Researcher: An aspartate on a loop of the target, UPF0102 protein DFP95_101502, meets a lysine of our nanobody. Numbering is sequential along each chain, not by an antibody scheme.

Target: MGEDSSYRLSPSPASAKNSRAAVGKAGEEVAAAHLLQSGYSVEARNWRCRSGEIDLIALDGTTLVVVEVRSRTNPTRFGTAVEAVTPRKCRQVRELATIYLKQRGNAPRSIRFDVVAVTFRDDGSVMEIKHIEGAF

Starting nanobody: QVQLVESGGGLVRTGGSLRLSCAASGSISGYTIFKWYRQAPGLQREWIATIFRSGFIMYASSVEGRFTGSRENEETVYLYLNNLEPEDTAVYYCEVLTVYNLPSYWGQGTQVTVSS

Modeller: That is the target's D123, salt-bridged to binder K35. The site also includes a helix running through A22, E29 and Q37. All structures and outcomes here are computed predictions, not measurements. Changes are always in the binder, and the reference is the best design so far.

Researcher: CDR2's I57 only grazes target A16. Is I57T bad news for predicted binding?

Modeller: Neither good nor bad, so the reference stays. Threonine brushes target A16 and N18, probably too lightly to matter.

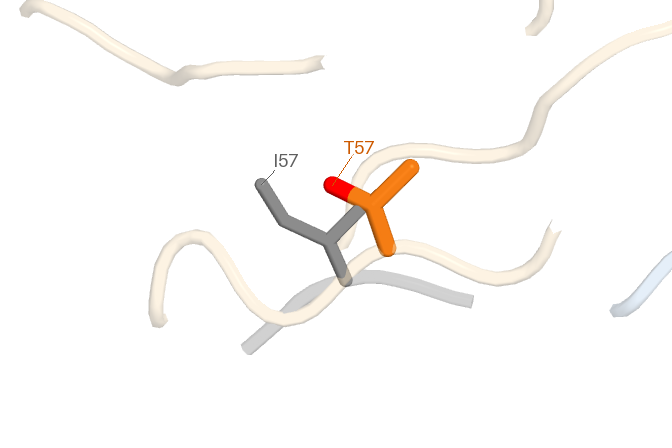
I57T, with no target residue near enough to draw; close-ups show old side chains gray, new ones orange and target residues blue. Dashes in these pictures mark polar contacts in a single prediction; the text follows the consensus of the predictions, so the two can differ.

Researcher: R53 skims target E29, while V99 in CDR3 rests on target V30 and V126. Is R53L+V99L predicted to strengthen or weaken binding?

Modeller: Strengthen it, and this mutant becomes the reference. L53 still skims E29, but L99 reaches target V30, A33, H34, Q37 and I129. Leucine's extra length plausibly fills this largely nonpolar patch, though neither change is isolated.

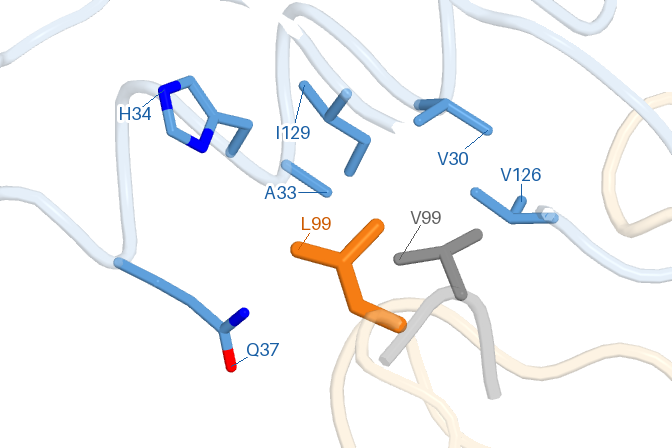
V99L among target V30, A33, H34, Q37, V126 and I129.

Researcher: T50 hydrogen-bonds to the backbone of target D123. Is T50N affinity-enhancing, affinity-reducing or neutral in the model?

Modeller: Affinity-reducing. Asparagine bonds to the target's G124 backbone instead, the binder shifts, and its F52 loses target F120. The smaller threonine seems to fit this loop better.

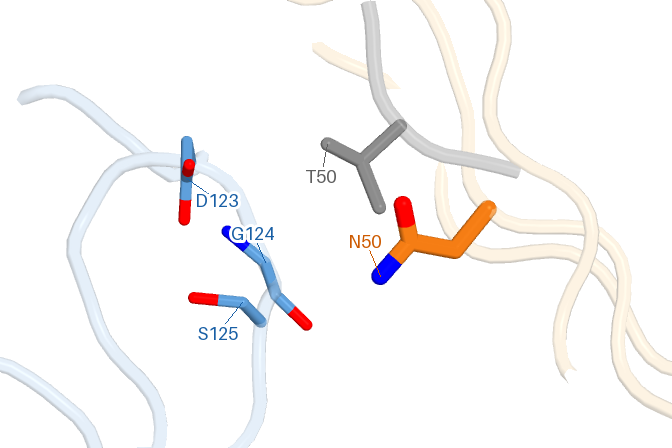
T50N beside target D123, G124 and S125.

Researcher: Y31 in CDR1 lies against target E29, V30 and A33. Y100 hydrogen-bonds to target H34 and touches I129. Your call on Y31F+Y100G: keep, cut or indifferent?

Modeller: Cut; predicted binding worsens sharply. F31 retains that packing, but G100 merely brushes target Q37, and binder N101 loses its backbone bond to target V126. Glycine may loosen CDR3, although the missing hydroxyl at 31 could contribute.

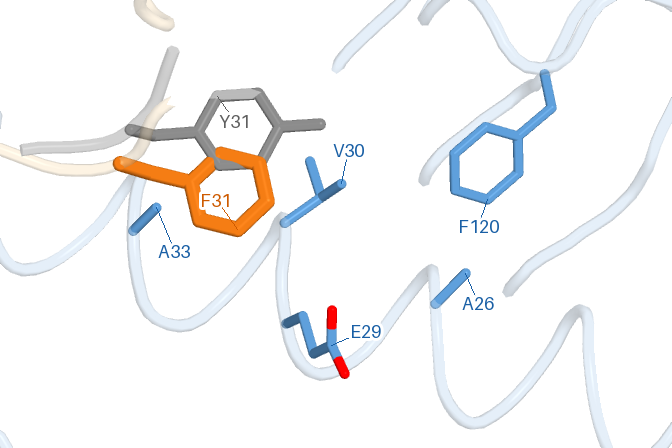
Y31F with target A26, E29, V30, A33 and F120.

Researcher: M58 sits against target G124. Where does M58L stand relative to the reference in predicted binding?

Modeller: Behind it. Leucine makes only glancing contact with target N18, D122, D123 and G124. Its shorter, branched shape may not reach far enough to pack.

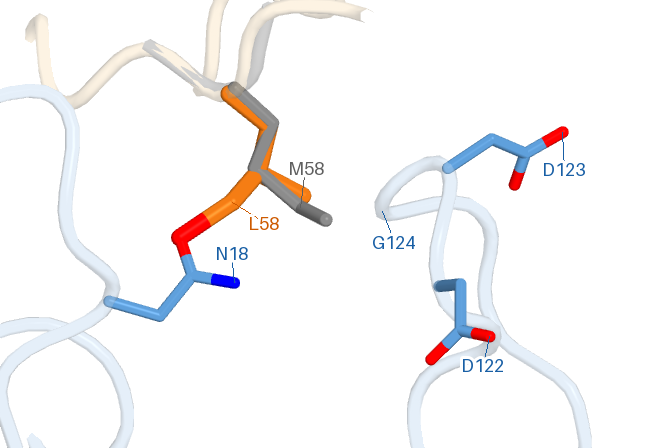
M58L near target N18, D122, D123 and G124, with the old binder laid onto the new pose.

Researcher: L53 skims target E29, and Y59 has no steady partner. Does L53T+Y59H leave the target more firmly bound in the prediction?

Modeller: No, less firmly. T53 still skims E29, H59 grazes target A16, and the pose moves. Such faint contacts don't explain the loss.

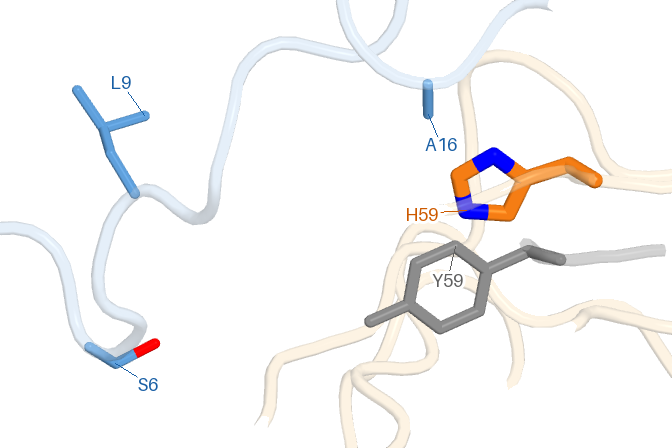
Y59H with target S6, L9 and A16.

Researcher: S54 touches target K25 and E29, and Y100 holds target H34 and I129. Is S54E+Y100A bad news for modelled binding?

Modeller: Neither good nor bad, and the reference stands. E54 forms a salt bridge with target R45 and a backbone hydrogen bond to target E29, despite nearing E29's like charge. A100 has no lasting contact. A gain and a loss may cancel.

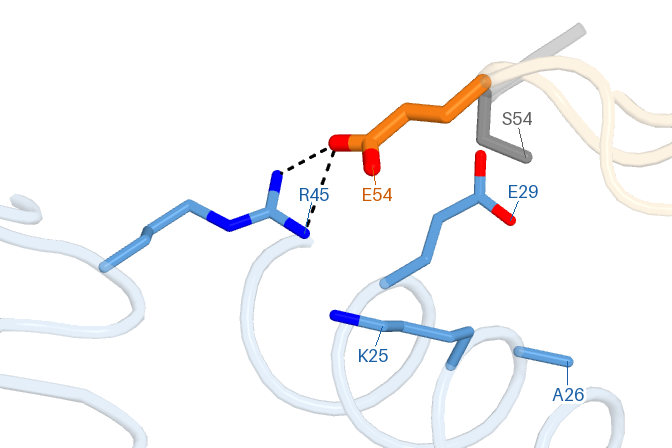
S54E among target K25, A26, E29 and R45.

Researcher: I33 brushes target G124 and S125, while Y59 has no regular contact. Should I33T+Y59L strengthen or weaken predicted binding?

Modeller: Neither; it stays about the same, so nothing carries forward. Neither new side chain engages the target steadily, suggesting both positions are peripheral.

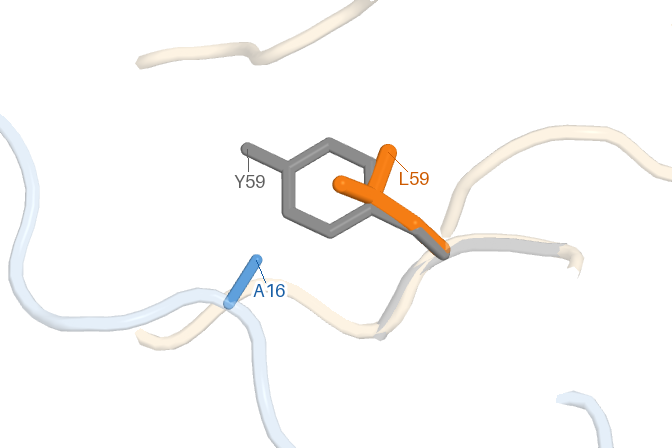
Y59L and target A16, with the old binder laid onto the new pose.

Researcher: L53 is at the edge of target E29, and N101 bonds to the backbone of target V126. How do you classify the predicted effect of L53Y+N101W?

Modeller: Strongly affinity-reducing. The binder finds no reliable placement, so new contacts can't be read. Two bulky rings may crowd the interface, and tryptophan may forfeit asparagine's hydrogen bond.

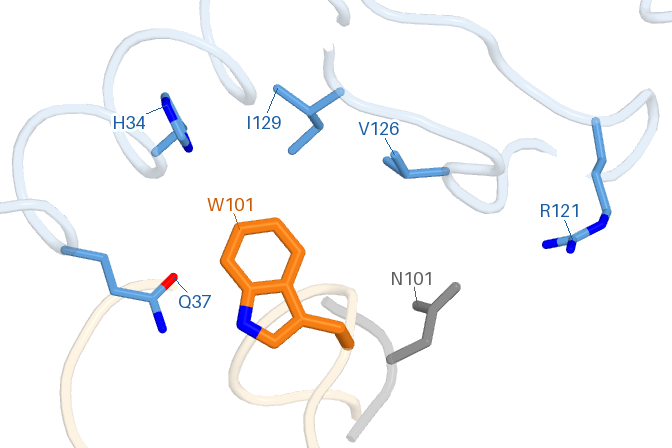
N101W with target H34, Q37, R121, V126 and I129.

Researcher: T50 bonds to the target's D123 backbone, and L99 fills the patch between target V30 and I129. Keep, cut or indifferent on T50H+L99N?

Modeller: Cut; predicted binding is far worse, with no trustworthy pose. Histidine may be too large beside the loop, and asparagine too polar for the patch. Either could be responsible.

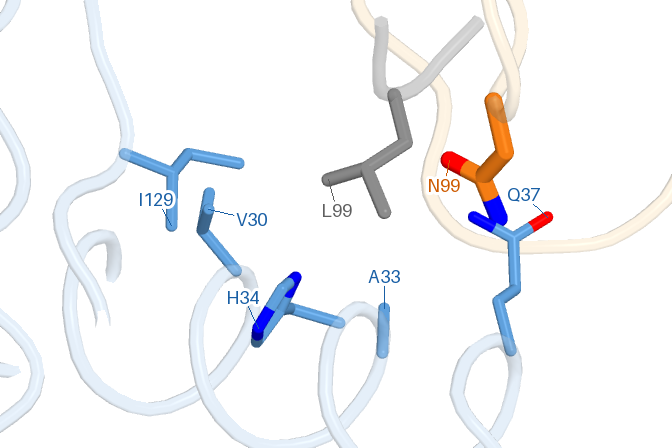
L99N near target V30, A33, H34, Q37 and I129, with the mutant laid onto the earlier design's pose.

Researcher: S54 lies on target K25 and E29, and L99 spans target V30, A33, H34, Q37 and I129. Where is S54A+L99M predicted to stand?

Modeller: Behind the reference. A54 packs against E29 and bonds to it through the backbone, but M99 retains only Q37. Flexible methionine may fill the patch less well than leucine, though position 54 changes too.

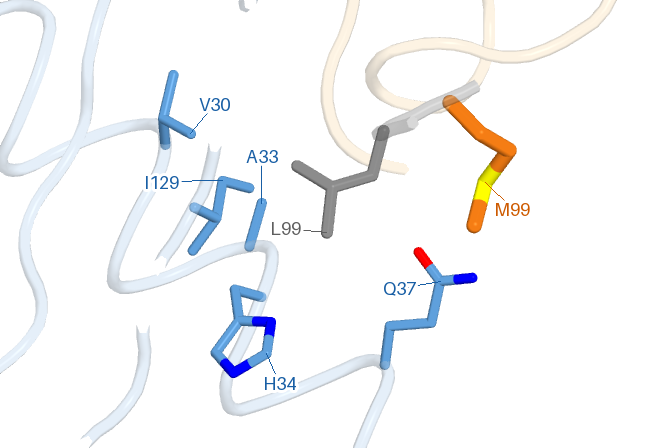
L99M with target V30, A33, H34, Q37 and I129.

Researcher: Y59 has no steady contact, and L99 covers that same patch. Is Y59L+L99A expected to hold the target more firmly?

Modeller: No, less firmly. The binder adopts a different pose, with L59 still unengaged and A99 barely reaching target Q37. Y59L is tolerated alongside I33T, so alanine's small size is the likelier cause.

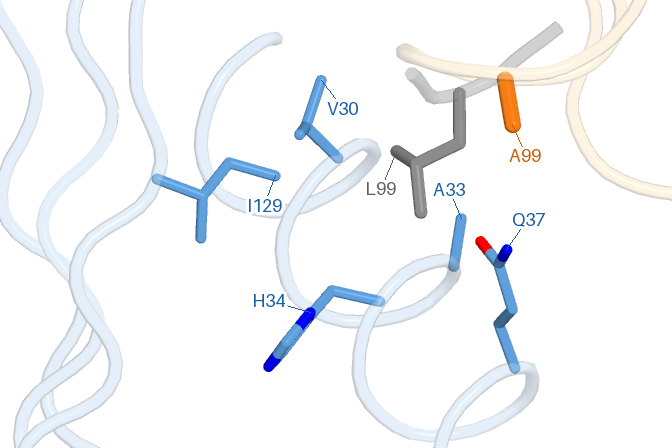
L99A with target V30, A33, H34, Q37 and I129.

Researcher: K35 pairs with the charge of target D123, and T50 bonds to its backbone. Is K35N+T50N bad news in the prediction?

Modeller: Yes, very bad, and no dependable pose emerges. T50N alone is less damaging, so losing lysine's positive charge beside the aspartate probably adds to the harm.

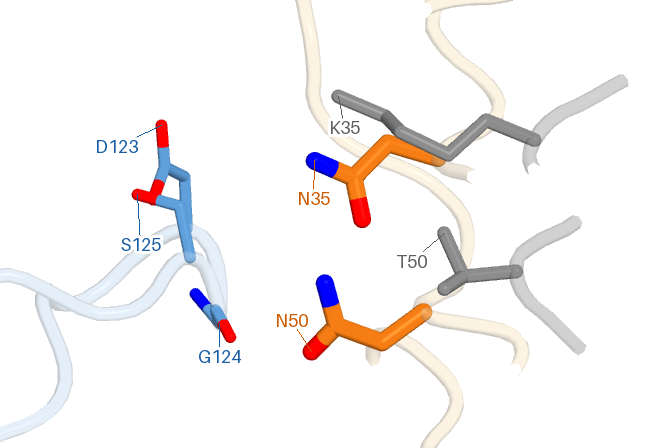
K35N+T50N beside target D123, G124 and S125.

Researcher: F52 packs against target A26, F120 and G124. Is F52M predicted to strengthen or weaken binding?

Modeller: Weaken it. Methionine only brushes those residues and target E29. A broad, rigid ring probably bridges the helix and loop better than a thin chain.

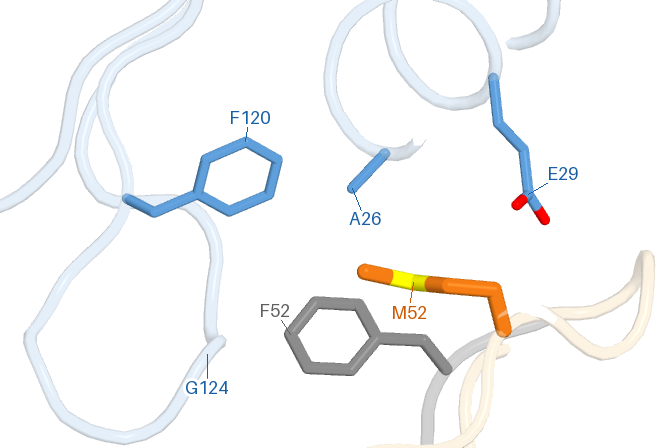
F52M among target A26, E29, F120 and G124.

Researcher: S54 still touches target K25 and E29. How does the model classify S54E alone?

Modeller: Affinity-enhancing, making it the new reference. The salt bridge to target R45 returns, and target E29 gains hydrogen bonds from binder Y31 and the backbone at 53 and 54. These apparently outweigh repulsion between the glutamates. The comparison also suggests that Y100A cancels this benefit in the earlier pair.

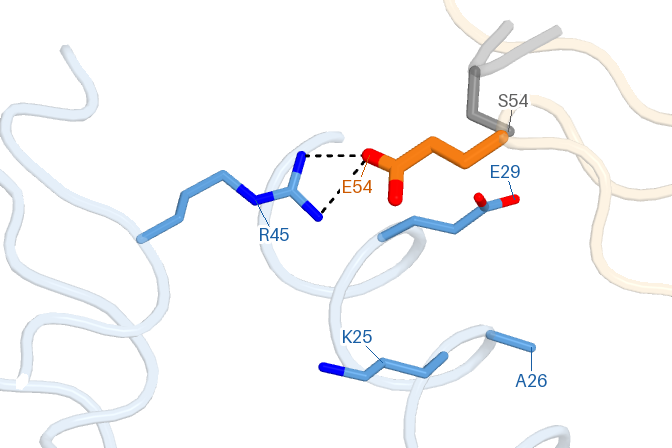
S54E with target K25, A26, E29 and R45.

Researcher: F56 now rests on target K25, and M58 on target G124. What is your call on F56V+M58F?

Modeller: Keep; predicted binding improves, and this becomes the reference. V56 touches target A22 and K25, while F58 nestles against target N18, A22, V23, A26, F120 and G124. The ring seems to fill space that methionine and leucine leave open. Valine may make room, but their contributions aren't separated.

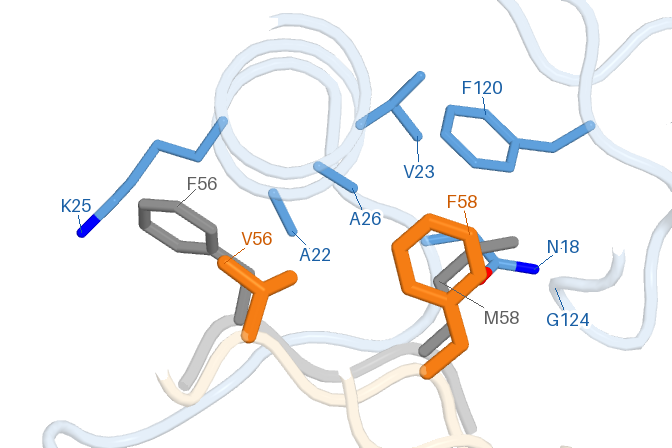
F56V+M58F among target N18, A22, V23, K25, A26, F120 and G124.

Researcher: T50 bonds to target D123 and touches G124, while L99 contacts target A33, H34, Q37 and I129. Where does T50Y+L99N stand in predicted binding?

Modeller: Far behind the reference, without a credible pose. As with T50H+L99N, bulk at the loop, polarity in the patch, or both could be to blame.

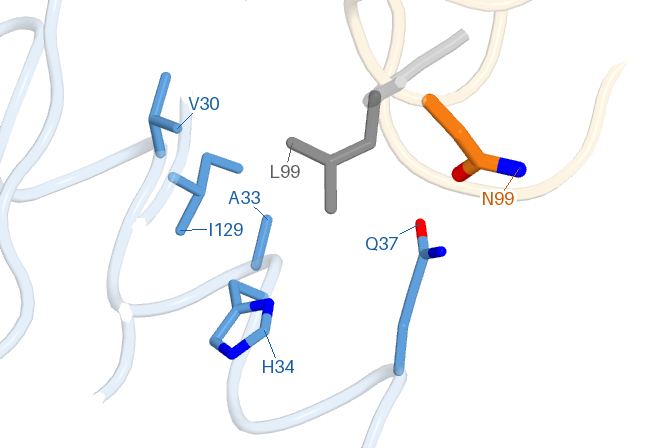
L99N near target V30, A33, H34, Q37 and I129, with the mutant laid onto the earlier design's pose.

Researcher: G55 has no steady contact, and N101 bonds to the target's V126 backbone. Does G55S+N101P give a firmer modelled hold?

Modeller: No, a looser one. S55 grazes target K25, P101 loses contact, and binder F58 slips off target F120. Proline cannot donate a hydrogen bond, which may explain it, though replacing glycine could also strain CDR2.

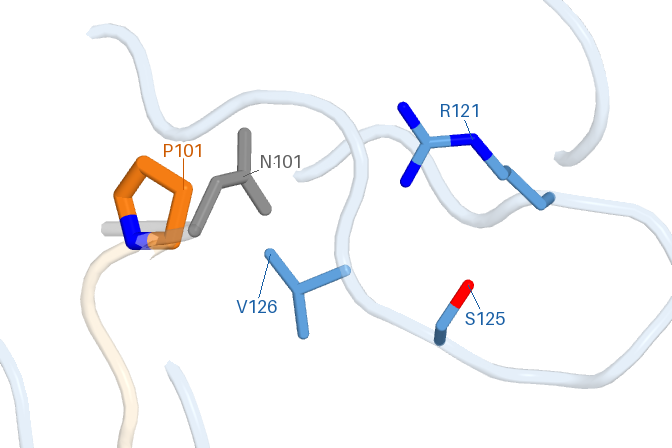
N101P with target R121, S125 and V126.

Researcher: Which design is best overall?

Modeller: The one carrying R53L+S54E+F56V+M58F+V99L. It is predicted to bind far better than the start, with a confidently modelled interface.

Final nanobody: QVQLVESGGGLVRTGGSLRLSCAASGSISGYTIFKWYRQAPGLQREWIATIFLEGVIFYASSVEGRFTGSRENEETVYLYLNNLEPEDTAVYYCEVLTLYNLPSYWGQGTQVTVSS

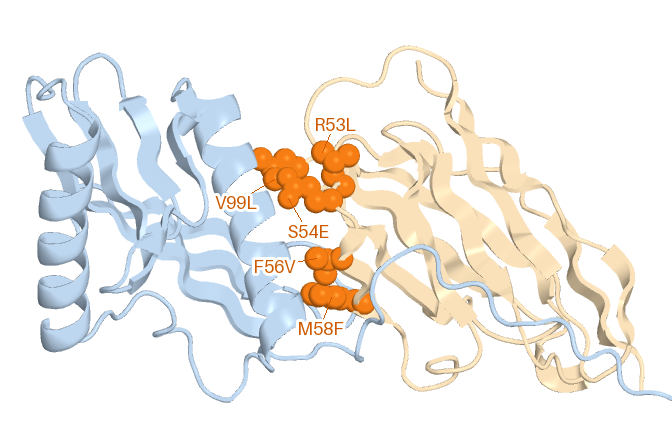
The whole final complex, with the target pale blue, the binder pale orange and side chains that differ from the start as orange spheres.

Researcher: What does this target want from a binder?

Modeller: The predictions favor lysine at binder position 35 and a small threonine at 50 to hold target D123, with W47 alongside. They favor phenylalanines at 52 and 58 against target A26, F120 and G124, the latter accompanied by valine at 56. Glutamate at 54 reaches target R45, while Y31 and the CDR2 backbone engage target E29.

In CDR3, they favor leucine at 99 for the patch around target A33 and I129, tyrosine at 100 for target H34, and asparagine at 101 for the target's V126 backbone.

They argue against enlarging 50, removing the charge at 35, or using methionine at 52 or leucine at 58. Small, polar or flexible residues at 99, stripping the ring from 100, and tryptophan or proline at 101 also look unfavorable, though that evidence comes from paired changes.